# Side-chain replacements in a minibinder against ribosomal RNA small subunit methyltransferase D

The target is ribosomal RNA small subunit methyltransferase D from a Gammaproteobacteria bacterium, possibly just one domain of it: MSNKANKGSFRIISGKYKGRKFEFLPSSDLRPTPDRLRETLFNWLGQVIDRKTCLDLFSGTGSLGLESLSRGAQKVTFVEKNFEHFDKLKGYLKKLGTIEDISIINKDVLAWLDEANDEFDLIFVDPPFYEQLAEKVLLKIKTKSLLAKSGNIYLEVEKDLDLSFLENNWEVIKETNSGKKQYLLLKEK

The starting minibinder has 67 residues: MKNVKVEVTVDEDGNARLWLDDGNKFRVFKIMTPEEFERAGKTAEEIEREFQALPEEELREYMSRRR

Computed backbone of the complex, before any changes:
């Protein structure tokens, strides 16, 4: 009965891997989006995920990208600078046995974005809080044209962050708050 | 000694997935259907060894190739 004392878990909510659980070691910087909020995000997207290409920046446990795979994404790229999180996510993907085009990259997100030249239908942006990364990342996505026409960005940031940097380039389609976070679905203006 | 490693996994539907791993990037670069895998007449381990035998430069090209 002691095997749960120091472990967290998340589960796939819907799709072909519905109910599959993955364990991780909790830390202050490794907290997946709660199952309920992840369900809310994917309800915002509806059936948009099927056959879409997804980019999971600051992947952490990879719960958002993994949910996308379960819901039919044809390609998912994960970027995570923490090697142990990267290594754990590699293990998760091998267990799923997916046939989709998958890449996991152990690299700083801003550095990776400087090299990126693909286009994505859906980009998850969940940066560490209070490091002023959200604005920088969105600027690189815009200037490198990484978001497909009609694509969306999911943004997860600290609740007290001033979002005025969105005004010129980004329209907020959906938003909600929970705990210390705000959650937004964006499209390019 | 090569820095890019090849790994093959076969799922319960019979699809063989070939992965590249250079310690910093892990990606699938080839998927073989059950028919292609059966037609090859080889084990996953044999296929893994054959791809691992490719020159390091060629494996690095697969690692950076867009799909």
């Amino acid at each position: 009965m002691s095997n749960k004392a120091n472990k967290g878990s998340f589960r796939i909510i819907s799709g072909k891997y519905k109910g599959r659980k993955f364990e991780f070691l909790p830390s202050s910087d490794l907290r997946p989006t709660p199952d309920r909020l992840r369900e809310t995000l994917f309800n915002w997207l509806g059936q948009v995920i099927d056959r879409k290409t997804c980019l999971d920046l600051f992947s952490g446990t990879g719960s958002l990208g993994l949910e996308s795979l379960s819901r039919g994404a044809q390609k998912v790229t994960f970027v995570e600078k923490n090697f142990e999180h990267f290594d754990k996510l590699k293990g998760y993907l091998k267990k799923l046995g997916t046939i989709e085009d998958i890449s996991i990259i152990n690299k700083d997100v801003l550095a990776w974005l400087d090299e990126a030249n693909d286009e994505f239908d859906l980009i998850f942006v969940d940066p560490p809080f209070y490091e002023q990364l959200a604005e920088k990342v969105l600027l690189k996505i815009k200037t490198k044209s990484l978001l497909a026409k009609s694509g969306n960005i999911y943004l997860e940031v600290e609740k007290d962050l001033d979002l005025s940097f969105l005004e010129n380039n980004w329209e907020v389609i959906k938003e909600t708050n929970s705990g210390k976070k705000q959650y937004l679905l964006l499209k390019e203006k | 000694m090569k820095n890019v490693k090849v790994e093959v996994t076969v799922d319960e539907d019979g699809n063989a997935r070939l992965w590249l791993d250079d310690g910093n990037k892990f990606r699938v670069f080839k998927i073989m259907t059950p028919e292609e895998f059966e037609r090859a007449g080889k084990t996953a381990e044999e296929i893994e060894r054959e791809f691992q035998a490719l020159p390091e430069e060629e494996l690095r090209e697969y690692m950076s190739r867009r799909r």

The site takes in a target helix carrying Phe86, Lys90, Leu93 and Lys94, the loop from Leu96 to Glu100, and the strand from Asp101 to Lys107. The binder's third strand pairs with that target strand through backbone hydrogen bonds, while its first two strands face the helix and loop.

Every structure and binding outcome here is computed rather than measured. Each design is made from the best one so far, called the parent, and compared with it.

1. For this binder, E38R is predicted to help binding. Position 38, in the binder's first helix, has no steady target contact as glutamate or arginine, so its own contacts do not explain the gain. Elsewhere, binder Glu12 gains contacts with target Leu96 and Gly97, binder Asp13 forms a salt bridge with target Lys16, and binder Arg17 loses a hydrogen bond to the Gly97 backbone. This design becomes the parent.

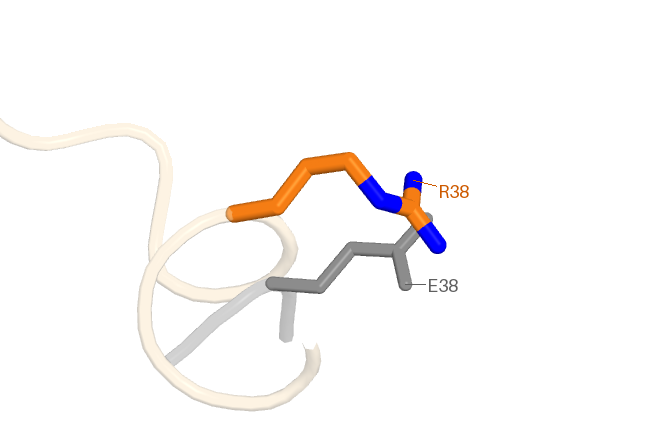
E38R, with the old side chain gray and the new one orange; target residues, blue in close-ups, are too distant to be drawn. Here and below, any dashes link polar atoms that lie close in one sampled model; the text goes by what most predictions agree on, which may be fewer bonds.

2. D21R seems, in the prediction, to hurt binding badly. Asp21, on the binder's second strand, forms a salt bridge with target Lys90, and with arginine no reliable bound arrangement emerges. A likely reason is that attraction between opposite charges turns into repulsion.

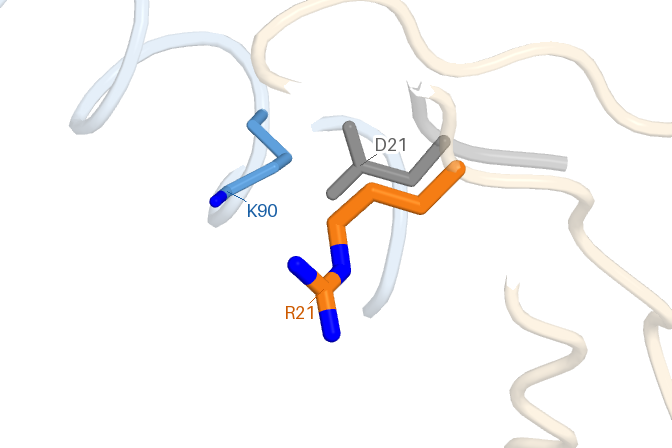
D21R, shown with target Lys90.

3. Variant F26S gives a large loss in predicted affinity. Phe26, on the binder's third strand, rests against target Phe86, Lys90, Lys94 and Ile104, and its backbone hydrogen-bonds to that of Ile104. The serine design cannot be placed with confidence, probably because a small polar side chain leaves this space between helix and strand unfilled.

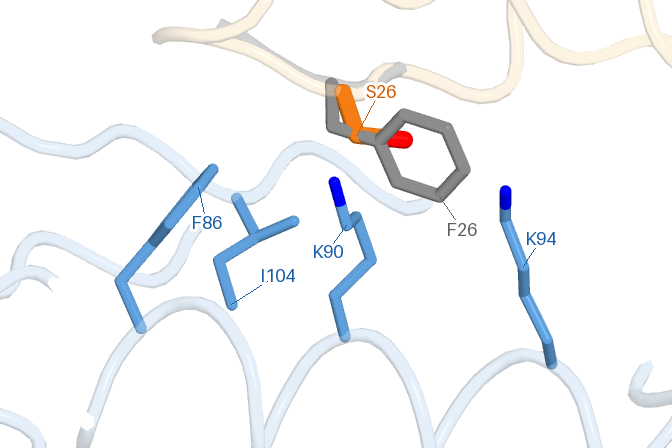
F26S, shown with target Phe86, Lys90, Lys94 and Ile104.

4. In this binder, D21E is expected to hinder binding. Glutamate keeps the salt bridge to target Lys90, but binder Arg27 leaves target Ser103 and binder Asp13 loses its bridge, while binder Asn24 gains contact with target Asn106. Charge alone appears insufficient here: the extra methylene may shift how the sheet sits.

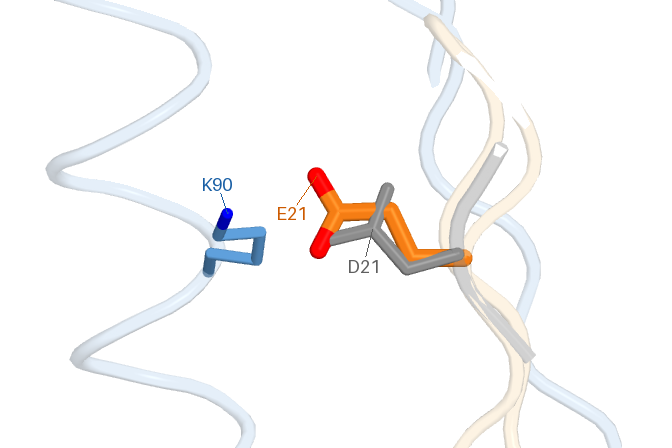
D21E, shown with target Lys90.

5. E12L appears to weaken modelled binding. Glu12, in a binder loop, forms a salt bridge with target Arg20, hydrogen-bonds to the backbone of target Lys95 and Gly97, and lies against Leu96 and Gly97. Leucine only grazes Arg20, and binder Arg17 loses its hydrogen bonds to the backbone of target Leu93 and Lys94. The carboxylate probably helps anchor this loop.

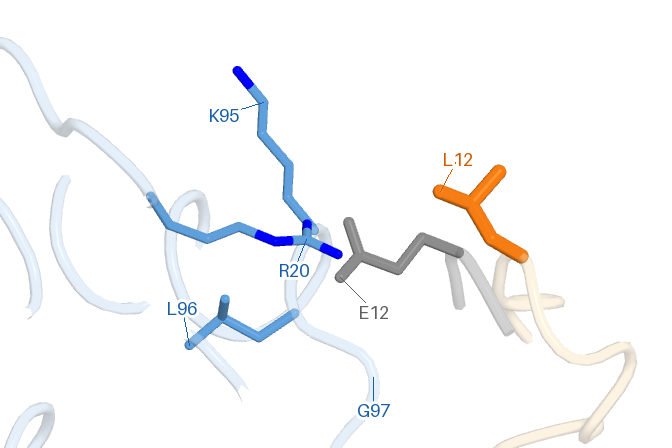
E12L, shown with target Arg20, Lys95, Leu96 and Gly97.

6. Variant F26L gives a loss in predicted affinity. Leucine keeps the backbone pairing and the contacts with target Lys90, Lys94 and Ile104, but does not reach Phe86. Binder Thr9 and Glu12 also lose contacts. A smaller hydrophobic side chain seems only a partial substitute for the ring.

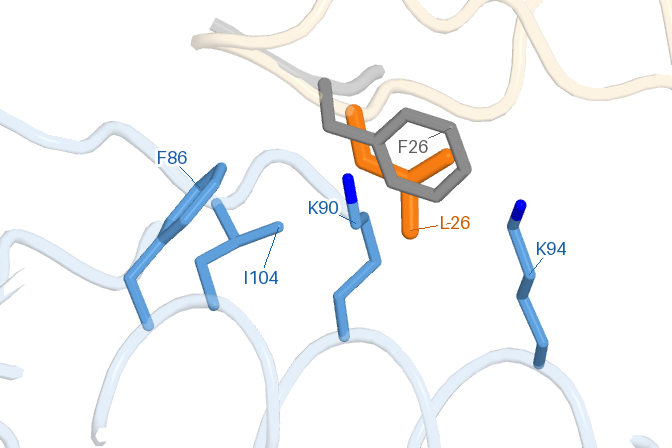
F26L, shown with target Phe86, Lys90, Lys94 and Ile104.

7. For this binder, F26W is predicted to hinder binding severely. Phenylalanine fits between the target's helix and strand, whereas tryptophan yields no trustworthy complex. Its double ring may be too bulky. Together with serine and leucine, this suggests a space closely matched to phenylalanine.

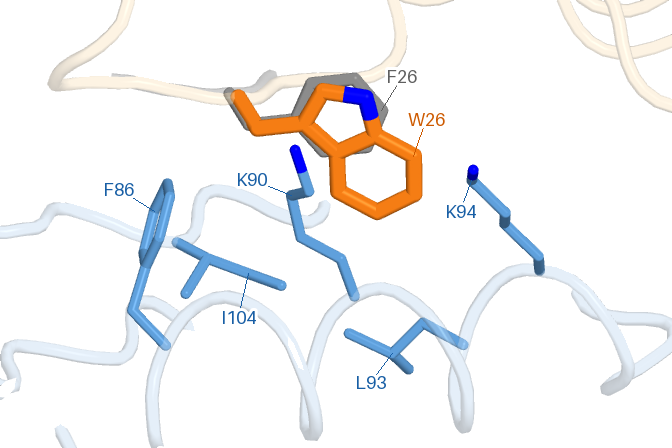
F26W, shown with target Phe86, Lys90, Leu93, Lys94 and Ile104.

8. N15D seems to hurt computed binding. Asn15, on the binder's second strand, only brushes target Thr98 and Ile99, and aspartate brushes Ile99 alone. Binder Arg17 gains contacts with that target loop, while binder Glu12 and Asp13 lose some of theirs. Another negative charge may unsettle the binder's already acidic loop nearby.

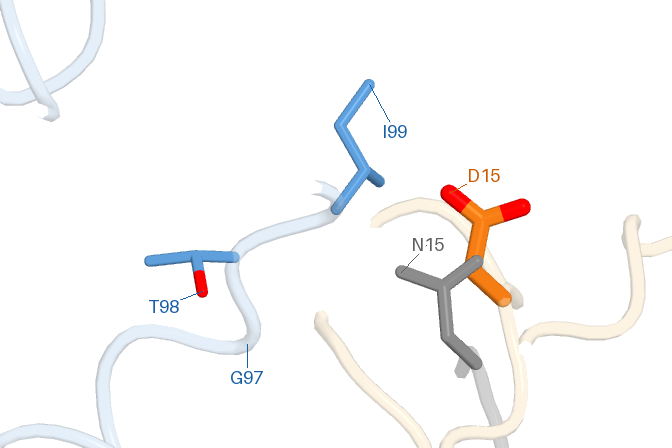
N15D, shown with target Gly97, Thr98 and Ile99.

9. Variant N15V lowers predicted affinity. Valine has no lasting contact with the target, and binder Glu12 loses several interactions, including its salt bridge to target Arg20. Since both replacements of Asn15 disturb Glu12, asparagine may matter mainly for the shape of the neighbouring binder loop.

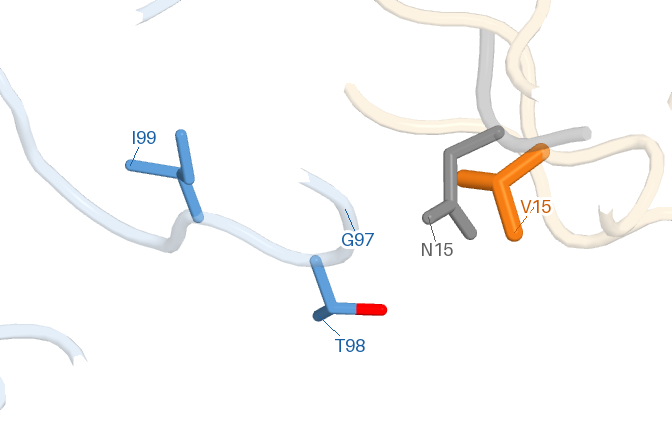
N15V, shown with target Gly97, Thr98 and Ile99.

10. In this binder, E12Y is expected to hinder binding. Tyrosine lies against target Arg20 and Lys95 but makes neither glutamate's salt bridge nor its hydrogen bonds, and binder Arg17 again loses its bonds to the target helix. Aromatic packing apparently cannot repay those polar interactions.

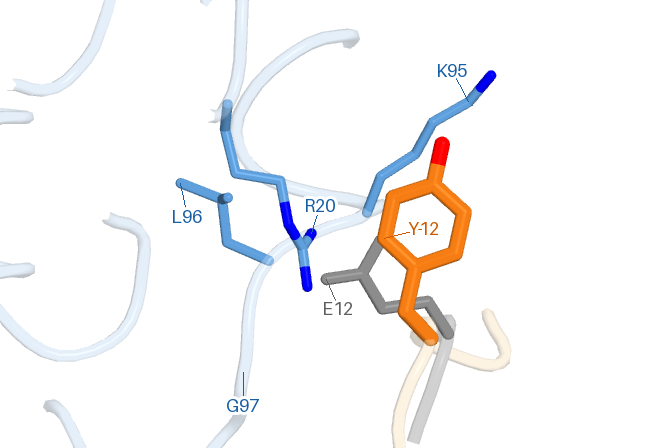
E12Y, shown with target Arg20, Lys95, Leu96 and Gly97.

11. E7Y appears to weaken modelled binding greatly. Glu7, on the binder's first strand, forms a salt bridge with target Lys94. With tyrosine the binder's position becomes uncertain, which could reflect the lost charge, the added bulk or both.

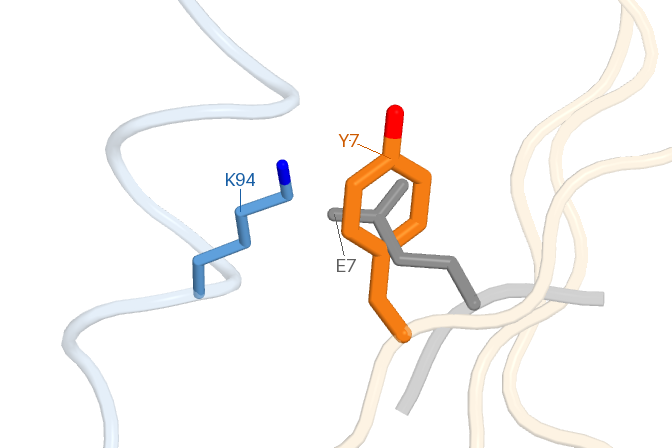
E7Y, shown with target Lys94.

12. Variant R27Y brings a steep fall in predicted affinity. Arg27, on the binder's third strand, bridges to target Asp101 and touches Ser103. The tyrosine design has no dependable bound structure to inspect, but the charge pair it removes plausibly helps hold the paired strands in register.

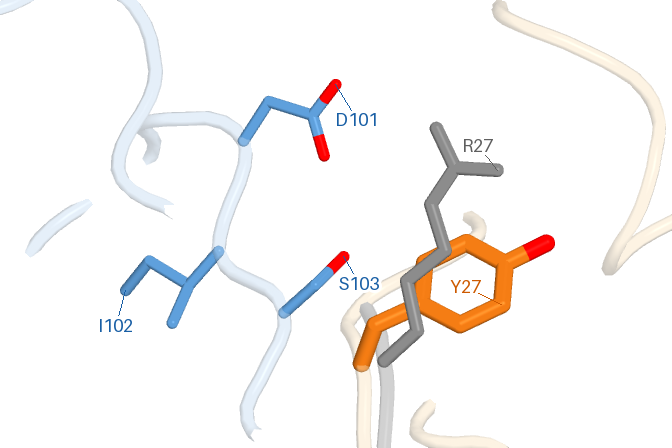
R27Y, shown with target Asp101, Ile102 and Ser103.

13. For this binder, N24V is predicted to help binding. In the loop before the binder's third strand, valine keeps asparagine's backbone hydrogen bond with target Asn106 and adds packing against Lys107, whose hydrocarbon stem may suit a nonpolar neighbour. Binder Asp11 also gains a hydrogen bond to the backbone of target Thr98. The parent is now E38R+N24V.

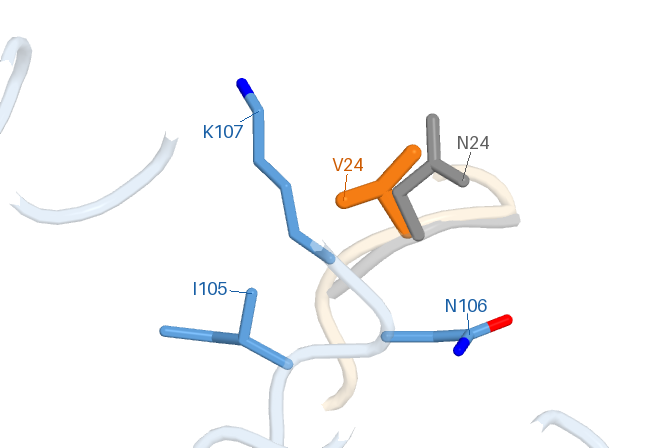
N24V, shown with target Ile105, Asn106 and Lys107.

14. E7F seems to hurt computed binding badly. Phenylalanine cannot make glutamate's salt bridge to target Lys94, and no convincing complex results. With or without a hydroxyl, an aromatic ring appears to be a poor substitute for this acid.

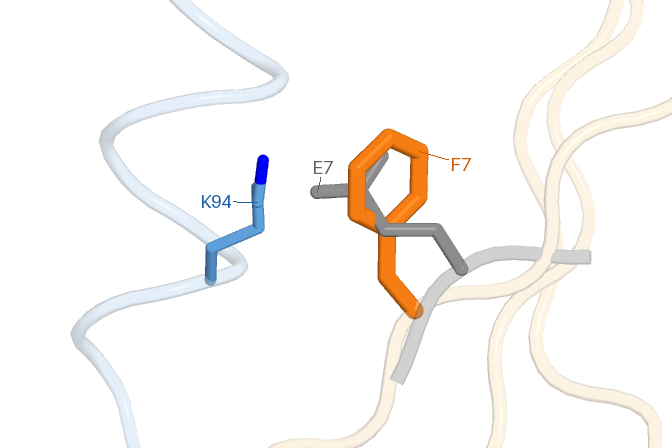
E7F, shown with target Lys94.

15. Variant R17K gives a large gain in predicted affinity. In the parent, Arg17 on the binder's second strand hydrogen-bonds to the backbone of target Leu93 and Leu96. Lysine keeps these bonds, adds one to target Thr98 and settles against Lys94, although binder Asp13 loses its bridge to target Lys16. The compact ammonium group may fit the carbonyls at the helix end better than arginine's broad guanidinium. The parent becomes E38R+N24V+R17K.

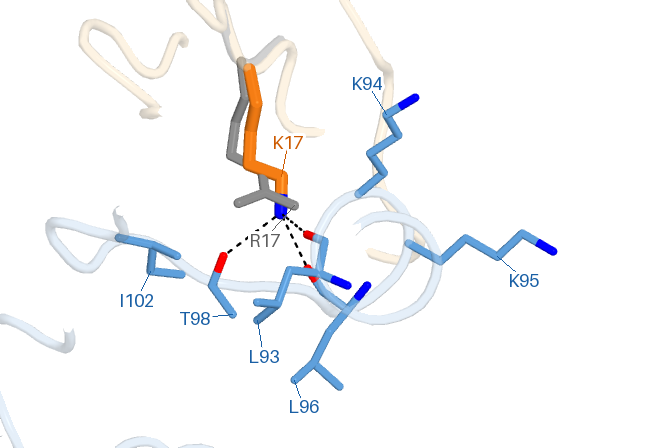
R17K, shown with target Leu93, Lys94, Lys95, Leu96, Thr98 and Ile102.

16. In this binder, V24I is predicted to be roughly binding-neutral. Isoleucine makes the same backbone bond to target Asn106 and the same contact with Lys107, so its extra carbon seems to add little. A salt bridge appears between binder Arg66 and target Asp118 without clear benefit, and the parent keeps valine.

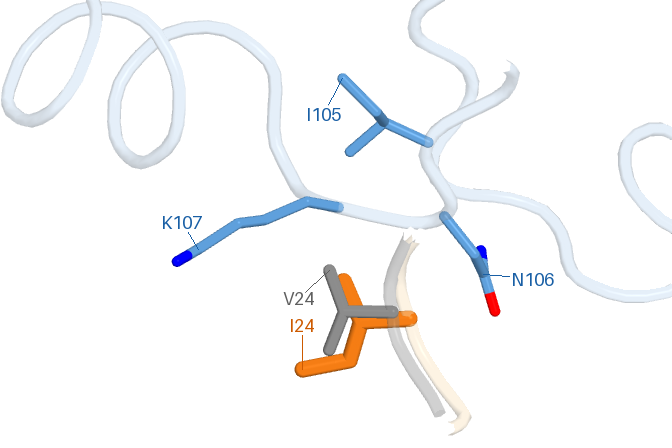
V24I, shown with target Ile105, Asn106 and Lys107.

17. K17Q appears to weaken modelled binding. Glutamine gives up lysine's contacts with target Leu93, Lys94 and Leu96, instead lying against Gly97 and Thr98 and bonding to the Thr98 backbone. Binder Asp11 and Glu12 also lose contacts. A neutral amide probably holds the helix end less well than a positive charge.

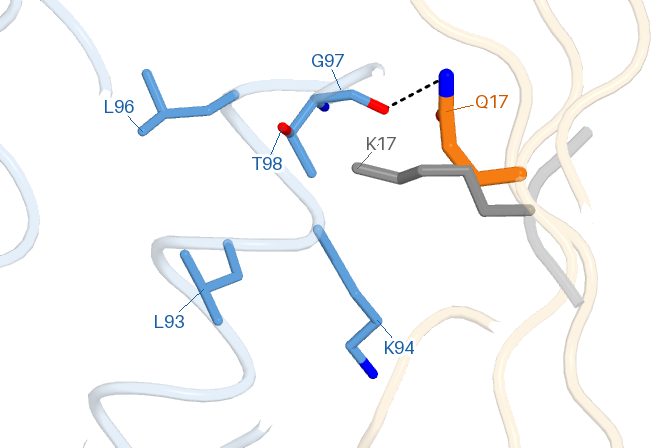
K17Q, shown with target Leu93, Lys94, Leu96, Gly97 and Thr98.

18. Variant E12R gives a loss in predicted affinity. Arginine keeps the backbone bond with target Lys95 and touches target Arg20, but puts like charges together where glutamate makes a salt bridge. Contacts with target Leu96 and Gly97 also disappear. As with leucine and tyrosine, losing the carboxylate is the likely cause.

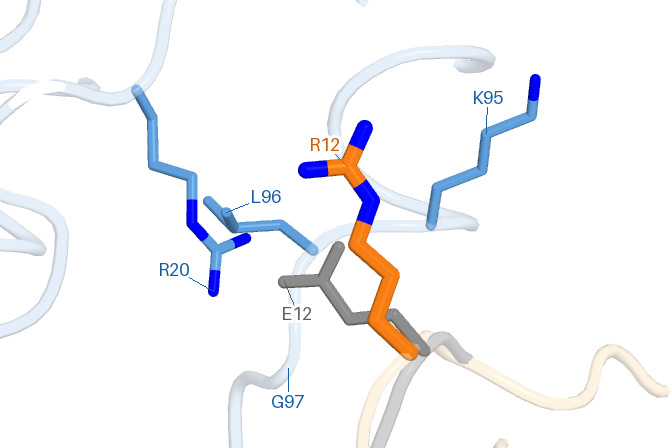
E12R, shown with target Arg20, Lys95, Leu96 and Gly97.

The best design overall is E38R+N24V+R17K, which has a confidently modelled interface and is predicted to bind far better than the start: MKNVKVEVTVDEDGNAKLWLDDGVKFRVFKIMTPEEFRRAGKTAEEIEREFQALPEEELREYMSRRR

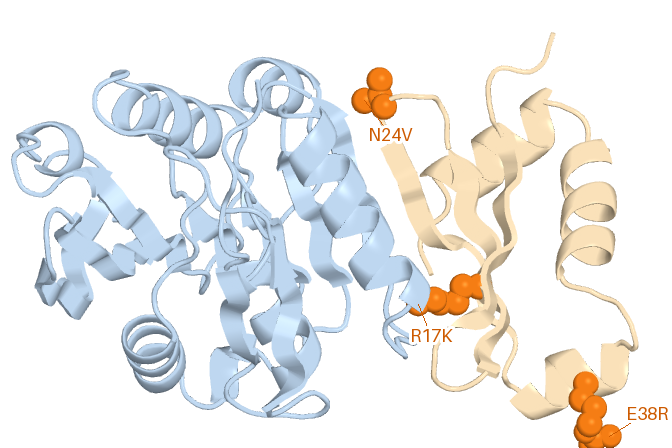
The final complex, with the target pale blue, the binder pale orange and the side chains that differ from the start as orange spheres.

Against this target, the predictions favor a binder strand that pairs with the target's strand, with backbone bonds from binder positions 24, 26 and 28 to target Asn106, Ile104 and Ile102. Position 26 does best with phenylalanine and position 24 with valine or isoleucine. Lysine is preferred at binder position 17, where it meets exposed backbone at the end of the target helix. Binder Trp19, Val28 and Ile31 supply further packing but are not varied here, and Arg38 is favored for no reason visible in its own contacts.

Around this core, the predictions favor complementary charges: binder Glu7 with target Lys94, binder Glu12 with target Arg20, binder Asp21 with target Lys90, and binder Arg27 with target Asp101. They argue against trading these pairs for aromatic, aliphatic or like-charged side chains, lengthening Asp21, resizing Phe26, neutralizing Lys17, or replacing Asn15 with aspartate or valine.